The starting design is a 64-residue minibinder of three helices, set against an archaeal Cdc6 C-terminal domain-containing protein. All structures and outcomes here are computed, so the effects on binding, however believable, remain predictions.

Target: MGVQKDAGELLLFFYDMLVNKGESTVGTQEVLTETNWDGKRINFAYNYLNDLGILKSGGGCGNIKSAQIFFVMRLLPNGINIIENQPEFKRNFGFEVNLGLIKFSWGLSEK

Starting design: MSRKEFFKQIEELIKDNLRAAEKMLRELEEMRREASDSDDPEMYEMIEELREMVERIIRELERQ

This is the structural model for those sequences.
């Protein structure tokens, strides 16, 4: 329920966009669109992931809709390993995930 | 982090990746419109400066 869980969810979003969907970069705009999180929540989650040293990214300057501007190019190998090793993911983020059935509740409203 | 450090990080991310630079440019153009719509001239100017840097990098990558 906090920054740790939010960070795990954000990491899974980055994995989906960069690895599953093959996007060349994922930035603040995509997170705002897909999560319905406010900027403060995004900032805490992003900073948590960035401090773990598992993102290849640039960011933390300016803001758009209260979220800091960032771009994530890829997950570093340690980030991939954490996602794909369920006990390691749970240790880092406090919840379990099934990658084969990833359906993220990024927000409650349909569009 | 400072604006200068942020711009340097972005440059390093995209200096060898035309696809990422092009996607980033499109997103910066969208952010510029949003900054203009929200009447935030300081943000608009930062985004415009970053956009110009990204455009320059794209031209350099296309020249290679």
């Amino acid at each position: 329920m906090g920054v740790q869980k939010d960070a795990g969810e954000l990491l899974l979003f980055f994995y989906d966009m960069l690895v599953n969907k093959g996007e060349s970069t994922v930035g603040t705009q995509e997170v705002l669109t897909e999560t319905n999180w406010d900027g403060k929540r995004i900032n805490f989650a992003y900073n948590y992931l960035n401090d773990l040293g598992i993102l290849k990214s640039g960011g933390g300057c300016g803001n758009i809709k209260s979220a800091q501007i960032f771009f994530v190019m890829r997950l570093l190998p340690n980030g991939i390993n954490i996602i794909e090793n369920q006990p390691e993911f749970k240790r880092n983020f406090g919840f379990e995930v099934n990658l084969g059935l990833i359906k993220f509740s990024w927000g409650l409203s349909e569009k | 982090m400072s604006r200068k450090e942020f711009f340097k990080q972005i440059e390093e991310l995209i200096k060898d990746n035309l696809r990422a630079a092009e996607k980033m440019l499109r997103e910066l153009e969208e952010m510029r419109r949003e900054a203009s719509d929200s009447d935030d001239p300081e943000m608009y100017e930062m985004i415009e400066e970053l956009r110009e840097m990204v455009e320059r990098i794209i031209r350099e990558l296309e020249r290679q």

The binder's first helix lies along the target strand from Lys56 to Gly59. Its second helix crosses the target's Phe71 and Met73 and meets a polar stretch from Glu23 to Glu30. Its third helix reaches the target loop at Gly62 and Asn63. Each trial alters the parent, meaning the best design so far, and is compared with it. Changes always refer to binder residues.

Problem 1. What consequence does K23N+M24H have for predicted binding?

Solution. It becomes much weaker, and the variant cannot be placed reliably. In the parent's second helix, Lys23 forms salt bridges with the target's Glu23 and Glu30 and hydrogen-bonds to the Thr25 backbone, while Met24 rests against the target's Phe71. Asparagine is short and uncharged, and histidine is more polar than methionine, so either change could be responsible.

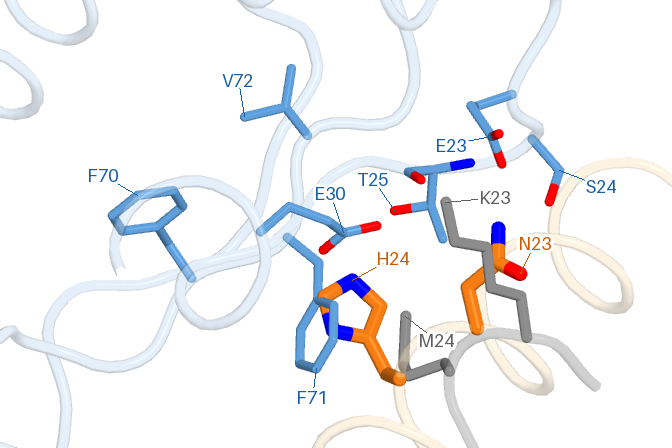
K23N+M24H laid onto the parent's pose near the target's Glu23, Glu30 and Phe71, with old side chains gray, new ones orange and target residues blue. Only one of the repeated predictions is pictured each time, with dashes for its possible hydrogen bonds; some don't hold up in repeat predictions, and the text doesn't count them.

Problem 2. Would A20R+M24F be a step backward for this binder?

Solution. Yes, predicted binding worsens greatly, and no dependable pose emerges. The small Ala20 of the second helix fits against the target's Ser24 and Met73, and the flexible Met24 against Phe71. Both replacements are bulkier and may crowd this patch.

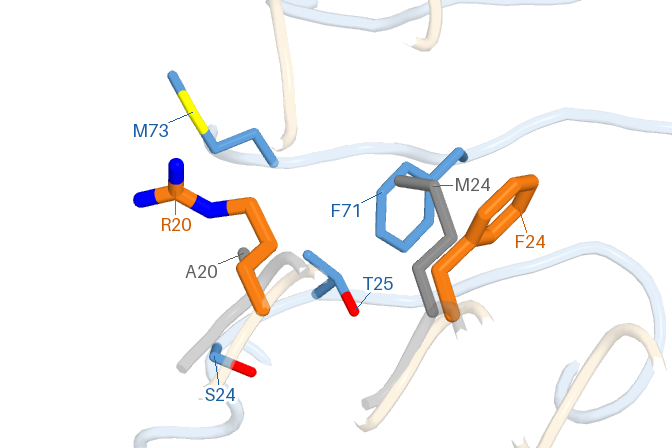
A20R+M24F beside the target's Ser24, Phe71 and Met73.

Problem 3. For the R19T+A20Y variant, in which direction does predicted binding move?

Solution. Sharply downward, with the pose left uncertain. In the parent, Arg19 and Ala20 both touch the target's Ser24. A second failure with a large residue at position 20 suggests limited room, but threonine also gives up arginine's reach and suits a helix less well.

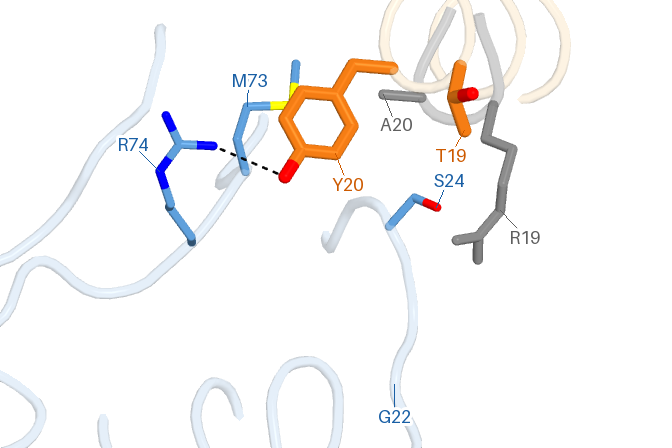
R19T+A20Y near the target's Ser24 and Met73.

Problem 4. Does S38D+M46F strengthen binding?

Solution. Yes, it is predicted to. Ser38, in the second helix, has no lasting contact with the target, whereas Asp38 forms a salt bridge with the target's Lys65. In the third helix, Met46 touches only the target's Gly62, but Phe46 covers Cys61 and Ile69 as well. The charge pair and the broader nonpolar contact may both help, although the binder's Ile10 loses touch with Phe71. This variant becomes the parent.

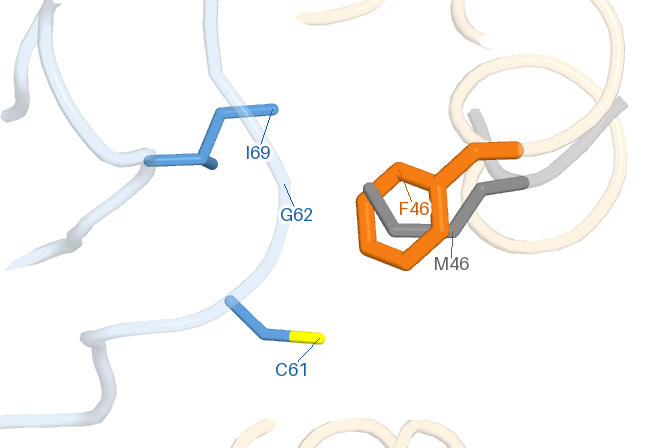
M46F against the target's Cys61, Gly62 and Ile69.

Problem 5. What consequence does L28D have for binding?

Solution. Binding is expected to become far weaker, and the model finds no convincing placement. Leu28, in the second helix, lies against the target's Phe71. Aspartate puts a charge beside that nonpolar ring, where shedding its water is probably costly.

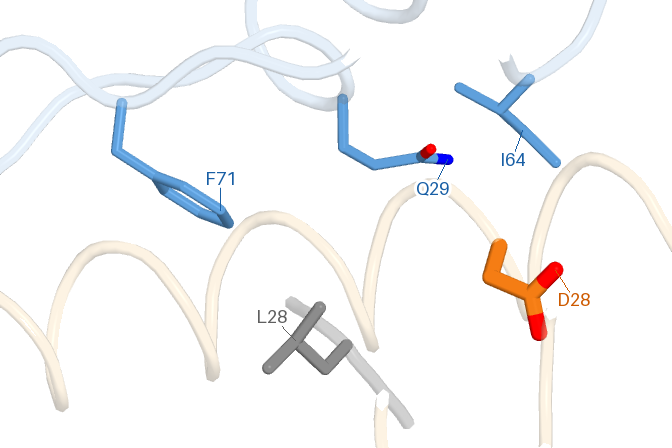
L28D laid onto the parent's pose near the target's Gln29, Ile64 and Phe71.

Problem 6. Would F46N be a step backward?

Solution. Yes, a large one in the prediction. Asn46 keeps none of the ring's steady contacts with the target's Cys61, Gly62 and Ile69. The binder's Met31 also parts from Ile69, and its Ala20 from Ser24. A small polar side chain apparently cannot cover this stretch of loop.

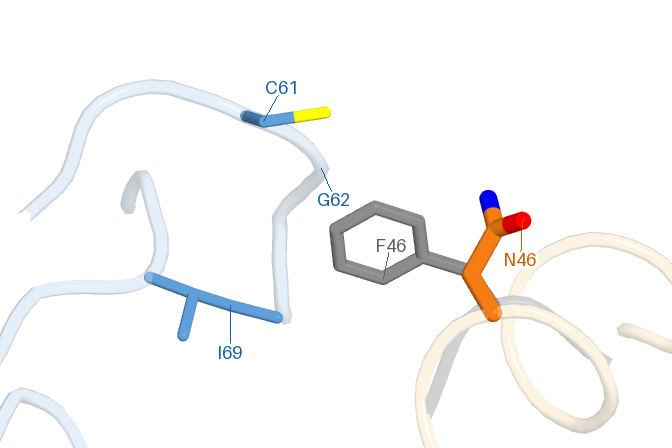
F46N beside the target's Cys61, Gly62 and Ile69.

Problem 7. For R3H+F46L, indicate the direction of any shift in predicted binding.

Solution. There is no clear shift, and the parent stays. Leu46 retains only the contact with the target's Cys61, while His3, early in the first helix, settles against that same cysteine, which Arg3 merely grazes. Position 46 may need nonpolar bulk more than a ring, or His3 may offset a loss.

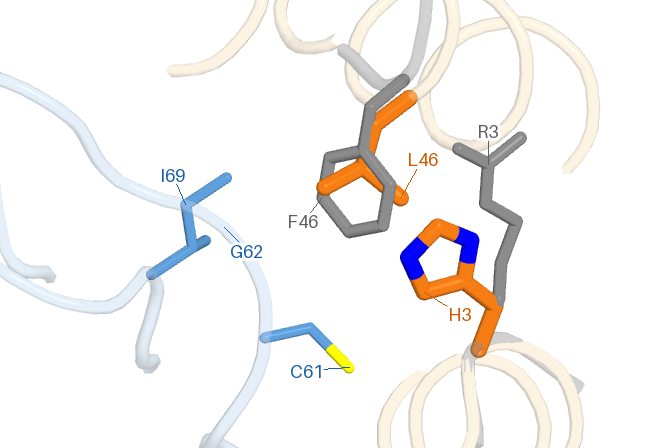
R3H+F46L around the target's Cys61, Gly62 and Ile69.

Problem 8. Does Q9E+E34T strengthen binding?

Solution. Yes, modelled binding is stronger. In the first helix, Glu9 does what Gln9 does, touching the target's Gly58 and hydrogen-bonding to the Gly59 backbone. In the second, Glu34 only skims the target's Gln29, Ile64 and Lys65 in this parent, whereas Thr34 hydrogen-bonds to Gln29 and nestles against the other two. The binder's Glu27 gains a hydrogen bond to the target's Gly27 backbone and its Met1 reaches Cys61, though its Ala20 leaves Ser24. The shorter threonine may allow a closer fit, but neither change is tested alone. Both are carried forward.

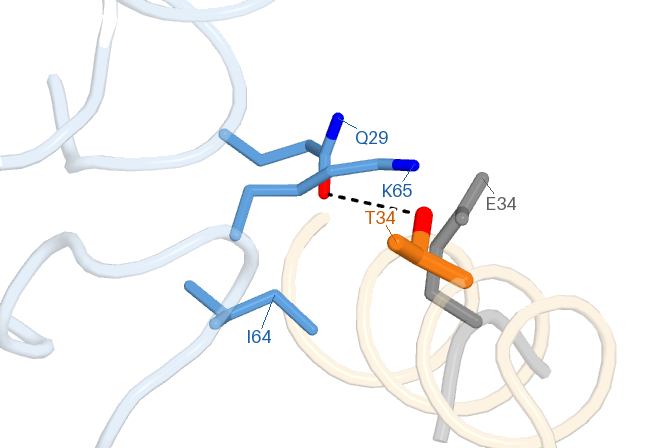
E34T beside the target's Gln29, Ile64 and Lys65.

Problem 9. What consequence does F6L+K23L have for predicted binding?

Solution. It becomes far weaker, with no trustworthy pose. The parent's Phe6, in the first helix, covers the target's Gly59, Cys61 and Ile69, and leucine offers less surface. Leucine at position 23 cannot pair with the target's Glu23 and Glu30 or hydrogen-bond through its side chain. Either loss could matter.

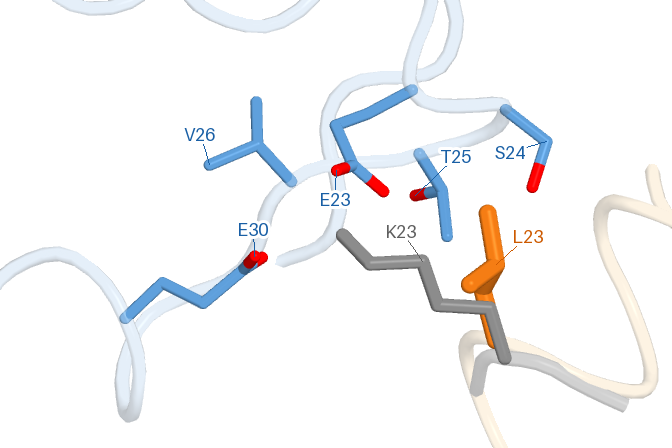
K23L laid onto the parent's pose near the target's Glu23, Thr25 and Glu30.

Problem 10. Would L13S+D38E be a step backward?

Solution. Yes, expected binding worsens severely, and the binder's position becomes uncertain. Leu13, in the first helix, spans the target's Lys56, Ser57 and Met73, which serine is too small to do. Glutamate preserves the charge that pairs Asp38 with the target's Lys65, so L13S is the likelier cause, though the trial does not separate them.

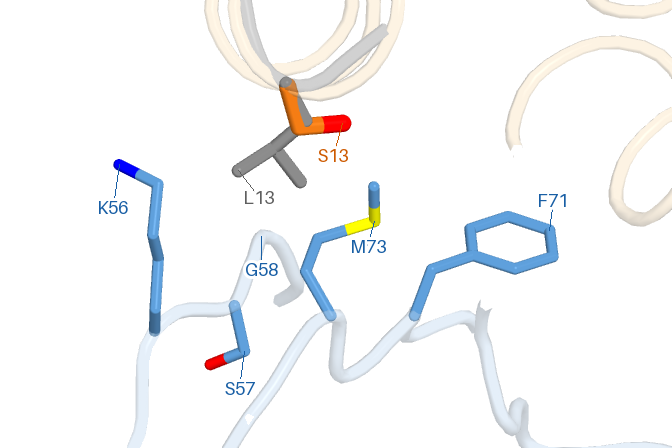
L13S laid onto the parent's pose near the target's Lys56, Ser57 and Met73.

Problem 11. For N17D, which way does predicted binding move, if at all?

Solution. Upward: it improves. Asn17, in the loop between the first two helices, only brushes the target's Met73 in this parent. Asp17 makes no persistent contact, and the binder's Met1 lets go of Cys61, so the contacts do not explain the gain. Aspartate might steady the turn into the second helix. This variant is the new parent.

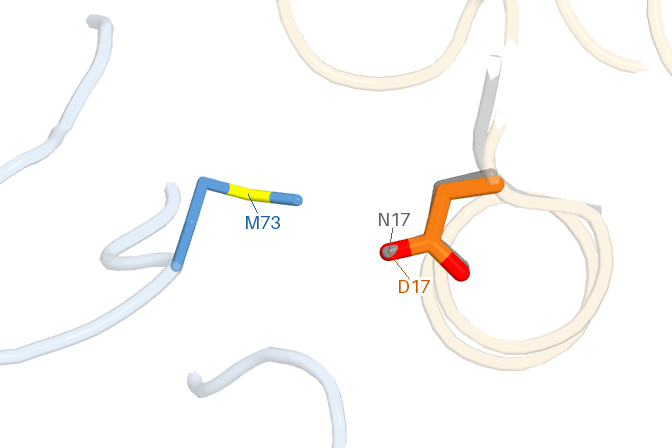
N17D near the target's Met73.

Problem 12. Does F6Y+L50F strengthen binding?

Solution. No, computed binding gets weaker. Tyr6 keeps the contacts with the target's Gly59 and Cys61 and adds a hydrogen bond to the Ile69 backbone. In the third helix, Phe50 presses against the target's Phe71, which Leu50 scarcely reaches. However, the binder's Glu9 and Glu27 lose hydrogen bonds to the backbone of Gly59 and Gln29 respectively, and its Ile10 leaves Phe71. The added bulk may win local contacts while disturbing the wider fit.

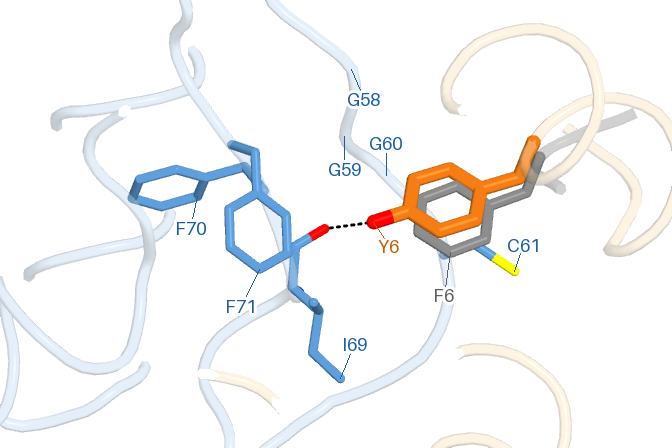
F6Y near the target's Gly59, Cys61 and Ile69.

Problem 13. What consequence does M24Q have for binding?

Solution. Binding is predicted to become weaker. Gln24 still touches the target's Phe71, and the binder's Ala20 gains contact with Met73, but its Ile10 loses Phe71. Glutamine has about the reach of methionine, so its polar tip is probably what suits the ring less well.

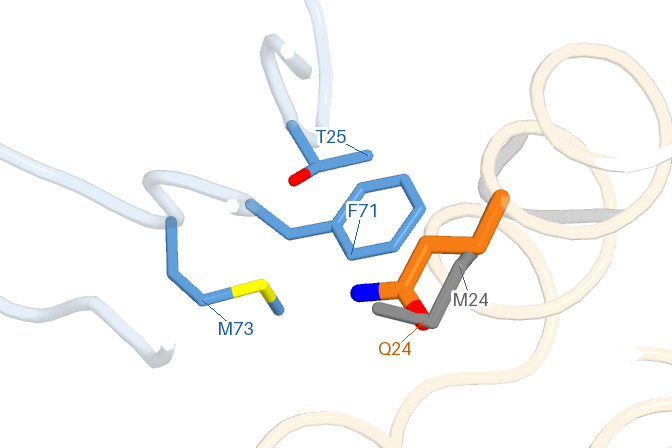
M24Q among the target's Thr25, Phe71 and Met73.

Problem 14. Would L13N+L28I be a step backward?

Solution. Yes, modelled binding worsens greatly. Asn13 holds on to the target's Met73 but gives up Lys56 and Ser57, while Ile28 still meets Phe71. The binder's hydrogen bonds from Glu9 to Gly59 and from the Arg19 backbone to Ser24 also disappear. This again suggests a need for nonpolar bulk at position 13, although the branched isoleucine may share the blame.

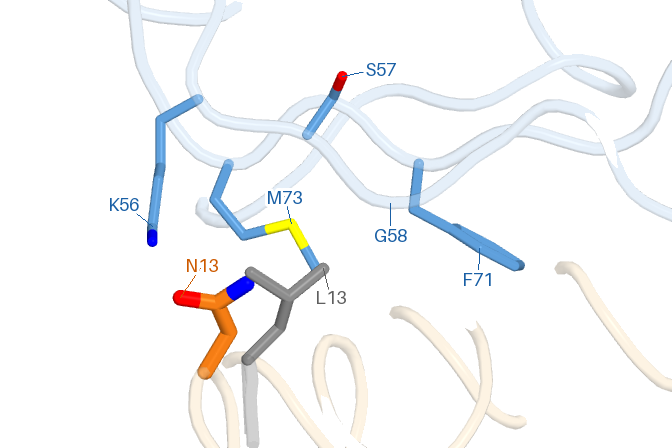
L13N beside the target's Lys56, Ser57 and Met73.

Problem 15. For I10Q+E30Q, indicate the direction of any shift in predicted binding.

Solution. Steeply downward, and no reliable pose is found. In the parent, Ile10 of the first helix touches the target's Gly58 and Phe71, and Glu30 of the second leans against the target's Gln29. E30Q removes a charge but keeps the shape, so making position 10 polar seems the more probable cause.

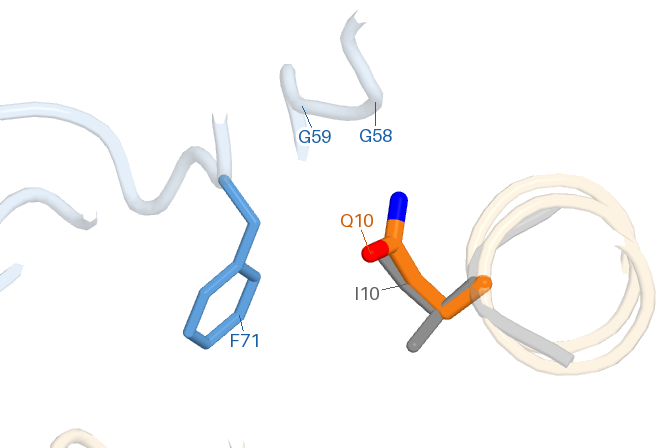
I10Q laid onto the parent's pose near the target's Gly58, Gly59 and Phe71.

Problem 16. Does M24Q+D38Y strengthen binding?

Solution. No, predicted binding gets much weaker. Gln24 now trades the target's Phe71 for a hydrogen bond to Thr25, and Tyr38 loses Asp38's salt bridge and contact with Lys65. The binder's Ile10 leaves Phe71 and its Glu27 leaves Gly27. Since M24Q alone does less harm, the extra loss points to D38Y and probably to the missing charge pair.

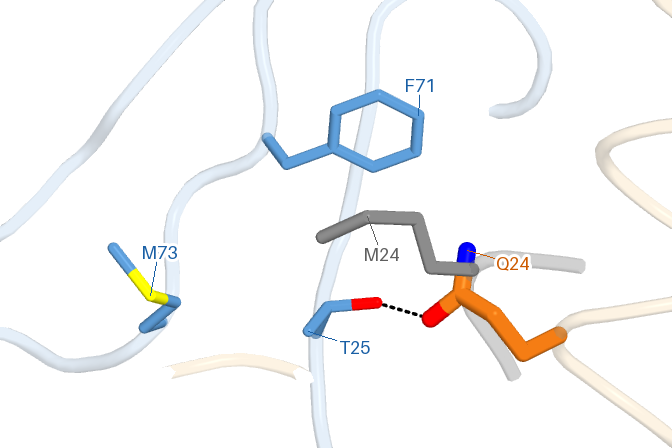
M24Q near the target's Thr25, Phe71 and Met73.

Problem 17. What consequence does F6S have for binding?

Solution. Binding is expected to become far weaker. Ser6 touches the target's Gly59 and hydrogen-bonds to its backbone, but cannot reach Cys61. The binder's Glu27 also loses its bonds to the target's Gln29 and Glu30 backbone, and new contacts elsewhere do not make up the loss. Glycines leave the target's backbone exposed, and a flat ring probably covers it much better than serine can.

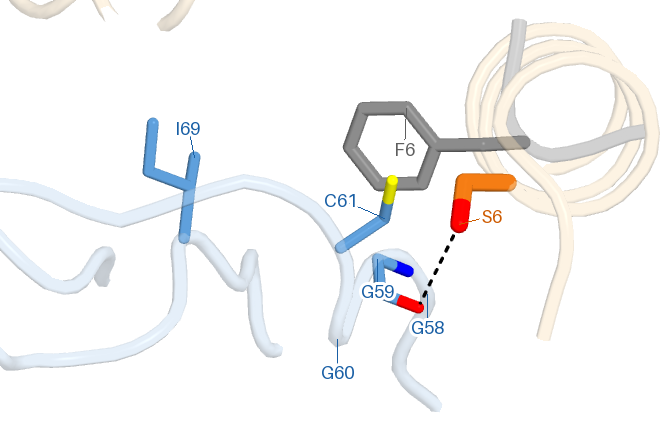
F6S beside the target's Gly59, Gly60 and Cys61.

Problem 18. Would M43L+I47V be a step backward?

Solution. No, the prediction is more like standing still, and the parent is retained. In the third helix, Leu43 touches the target's Ile64 in place of Gly62 and Asn63, and the shorter Val47 falls away from Ile69. The binder's Glu27 gains a hydrogen bond to the Thr28 backbone, while its Met31 loses Thr28 and its Ile10 loses Phe71. This edge seems to tolerate modest nonpolar swaps.

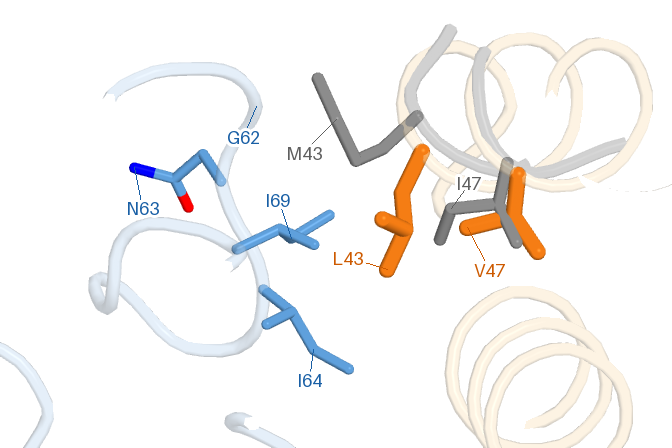
M43L+I47V near the target's Gly62, Asn63, Ile64 and Ile69.

Problem 19. For F6S+M31L, which way does predicted binding move, if at all?

Solution. Far downward. Ser6 again bonds to the target's Gly59 backbone and misses Cys61. In the second helix, Met31 reaches the target's Thr28, Gln29, Ile69 and Phe71, whereas Leu31 meets only Gln29 and Ile64. The binder's Glu27 loses its bonds to the Gly27 and Gln29 backbone. F6S alone is already very damaging, so the effect of M31L cannot be judged.

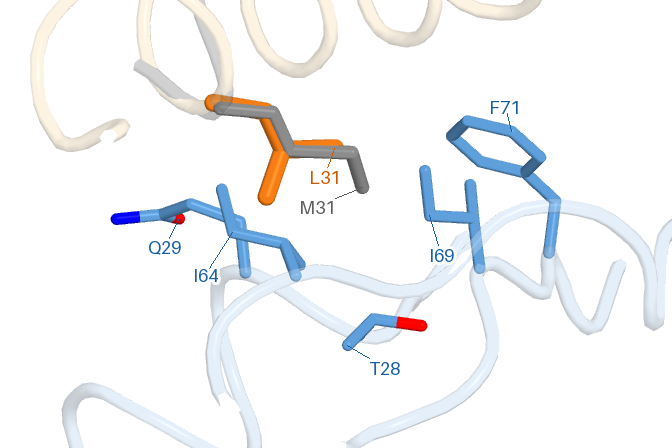
M31L among the target's Thr28, Gln29, Ile64, Ile69 and Phe71.

The best design is the one from trial 11, carrying Q9E+N17D+E34T+S38D+M46F. It is predicted to bind far better than the starting design, with a confidently modelled interface.

Final design: MSRKEFFKEIEELIKDDLRAAEKMLRELEEMRRTASDDDDPEMYEFIEELREMVERIIRELERQ

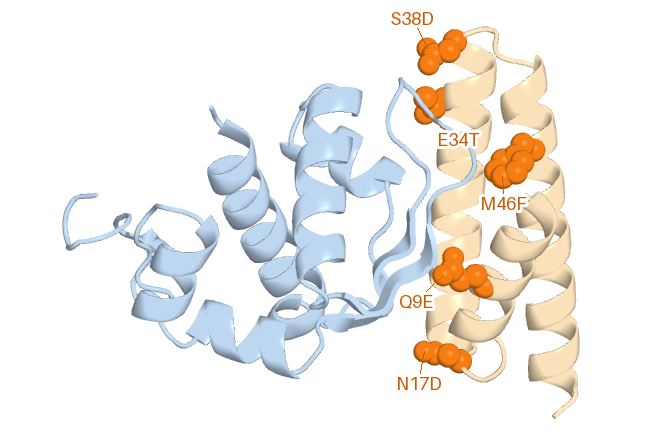
The final complex, with the target pale blue, the binder pale orange and the side chains that differ from the start shown as orange spheres.

For this target, the predictions favor nonpolar side chains around its Phe71, supplied by the binder's Ile10, Met24, Leu28 and Met31, with Leu13 spanning the neighboring strand and Met73. The target's glycine-rich stretch around Cys61 suits broad nonpolar cover from the binder's Phe6 and Phe46, though leucine at 46 is tolerated alongside His3.

Around that center, the predictions favor matched polar groups. The binder's Lys23 pairs with the target's Glu23 and Glu30, and its Asp38 with Lys65. Its Glu9 and Glu27 hydrogen-bond to the target's backbone, and its Thr34 to Gln29. Aspartate is preferred at binder position 17 despite having no steady contact.

The clearest things to avoid are small or polar residues at binder positions 6 and 46, polar or charged ones at 24 and 28, and loss of the acid at 38. Paired changes also warn, less directly, against polar residues at 10 and 13, bulk at 20 and removal of Lys23. A new hydrogen bond is not expected to repay the loss of good nonpolar contact.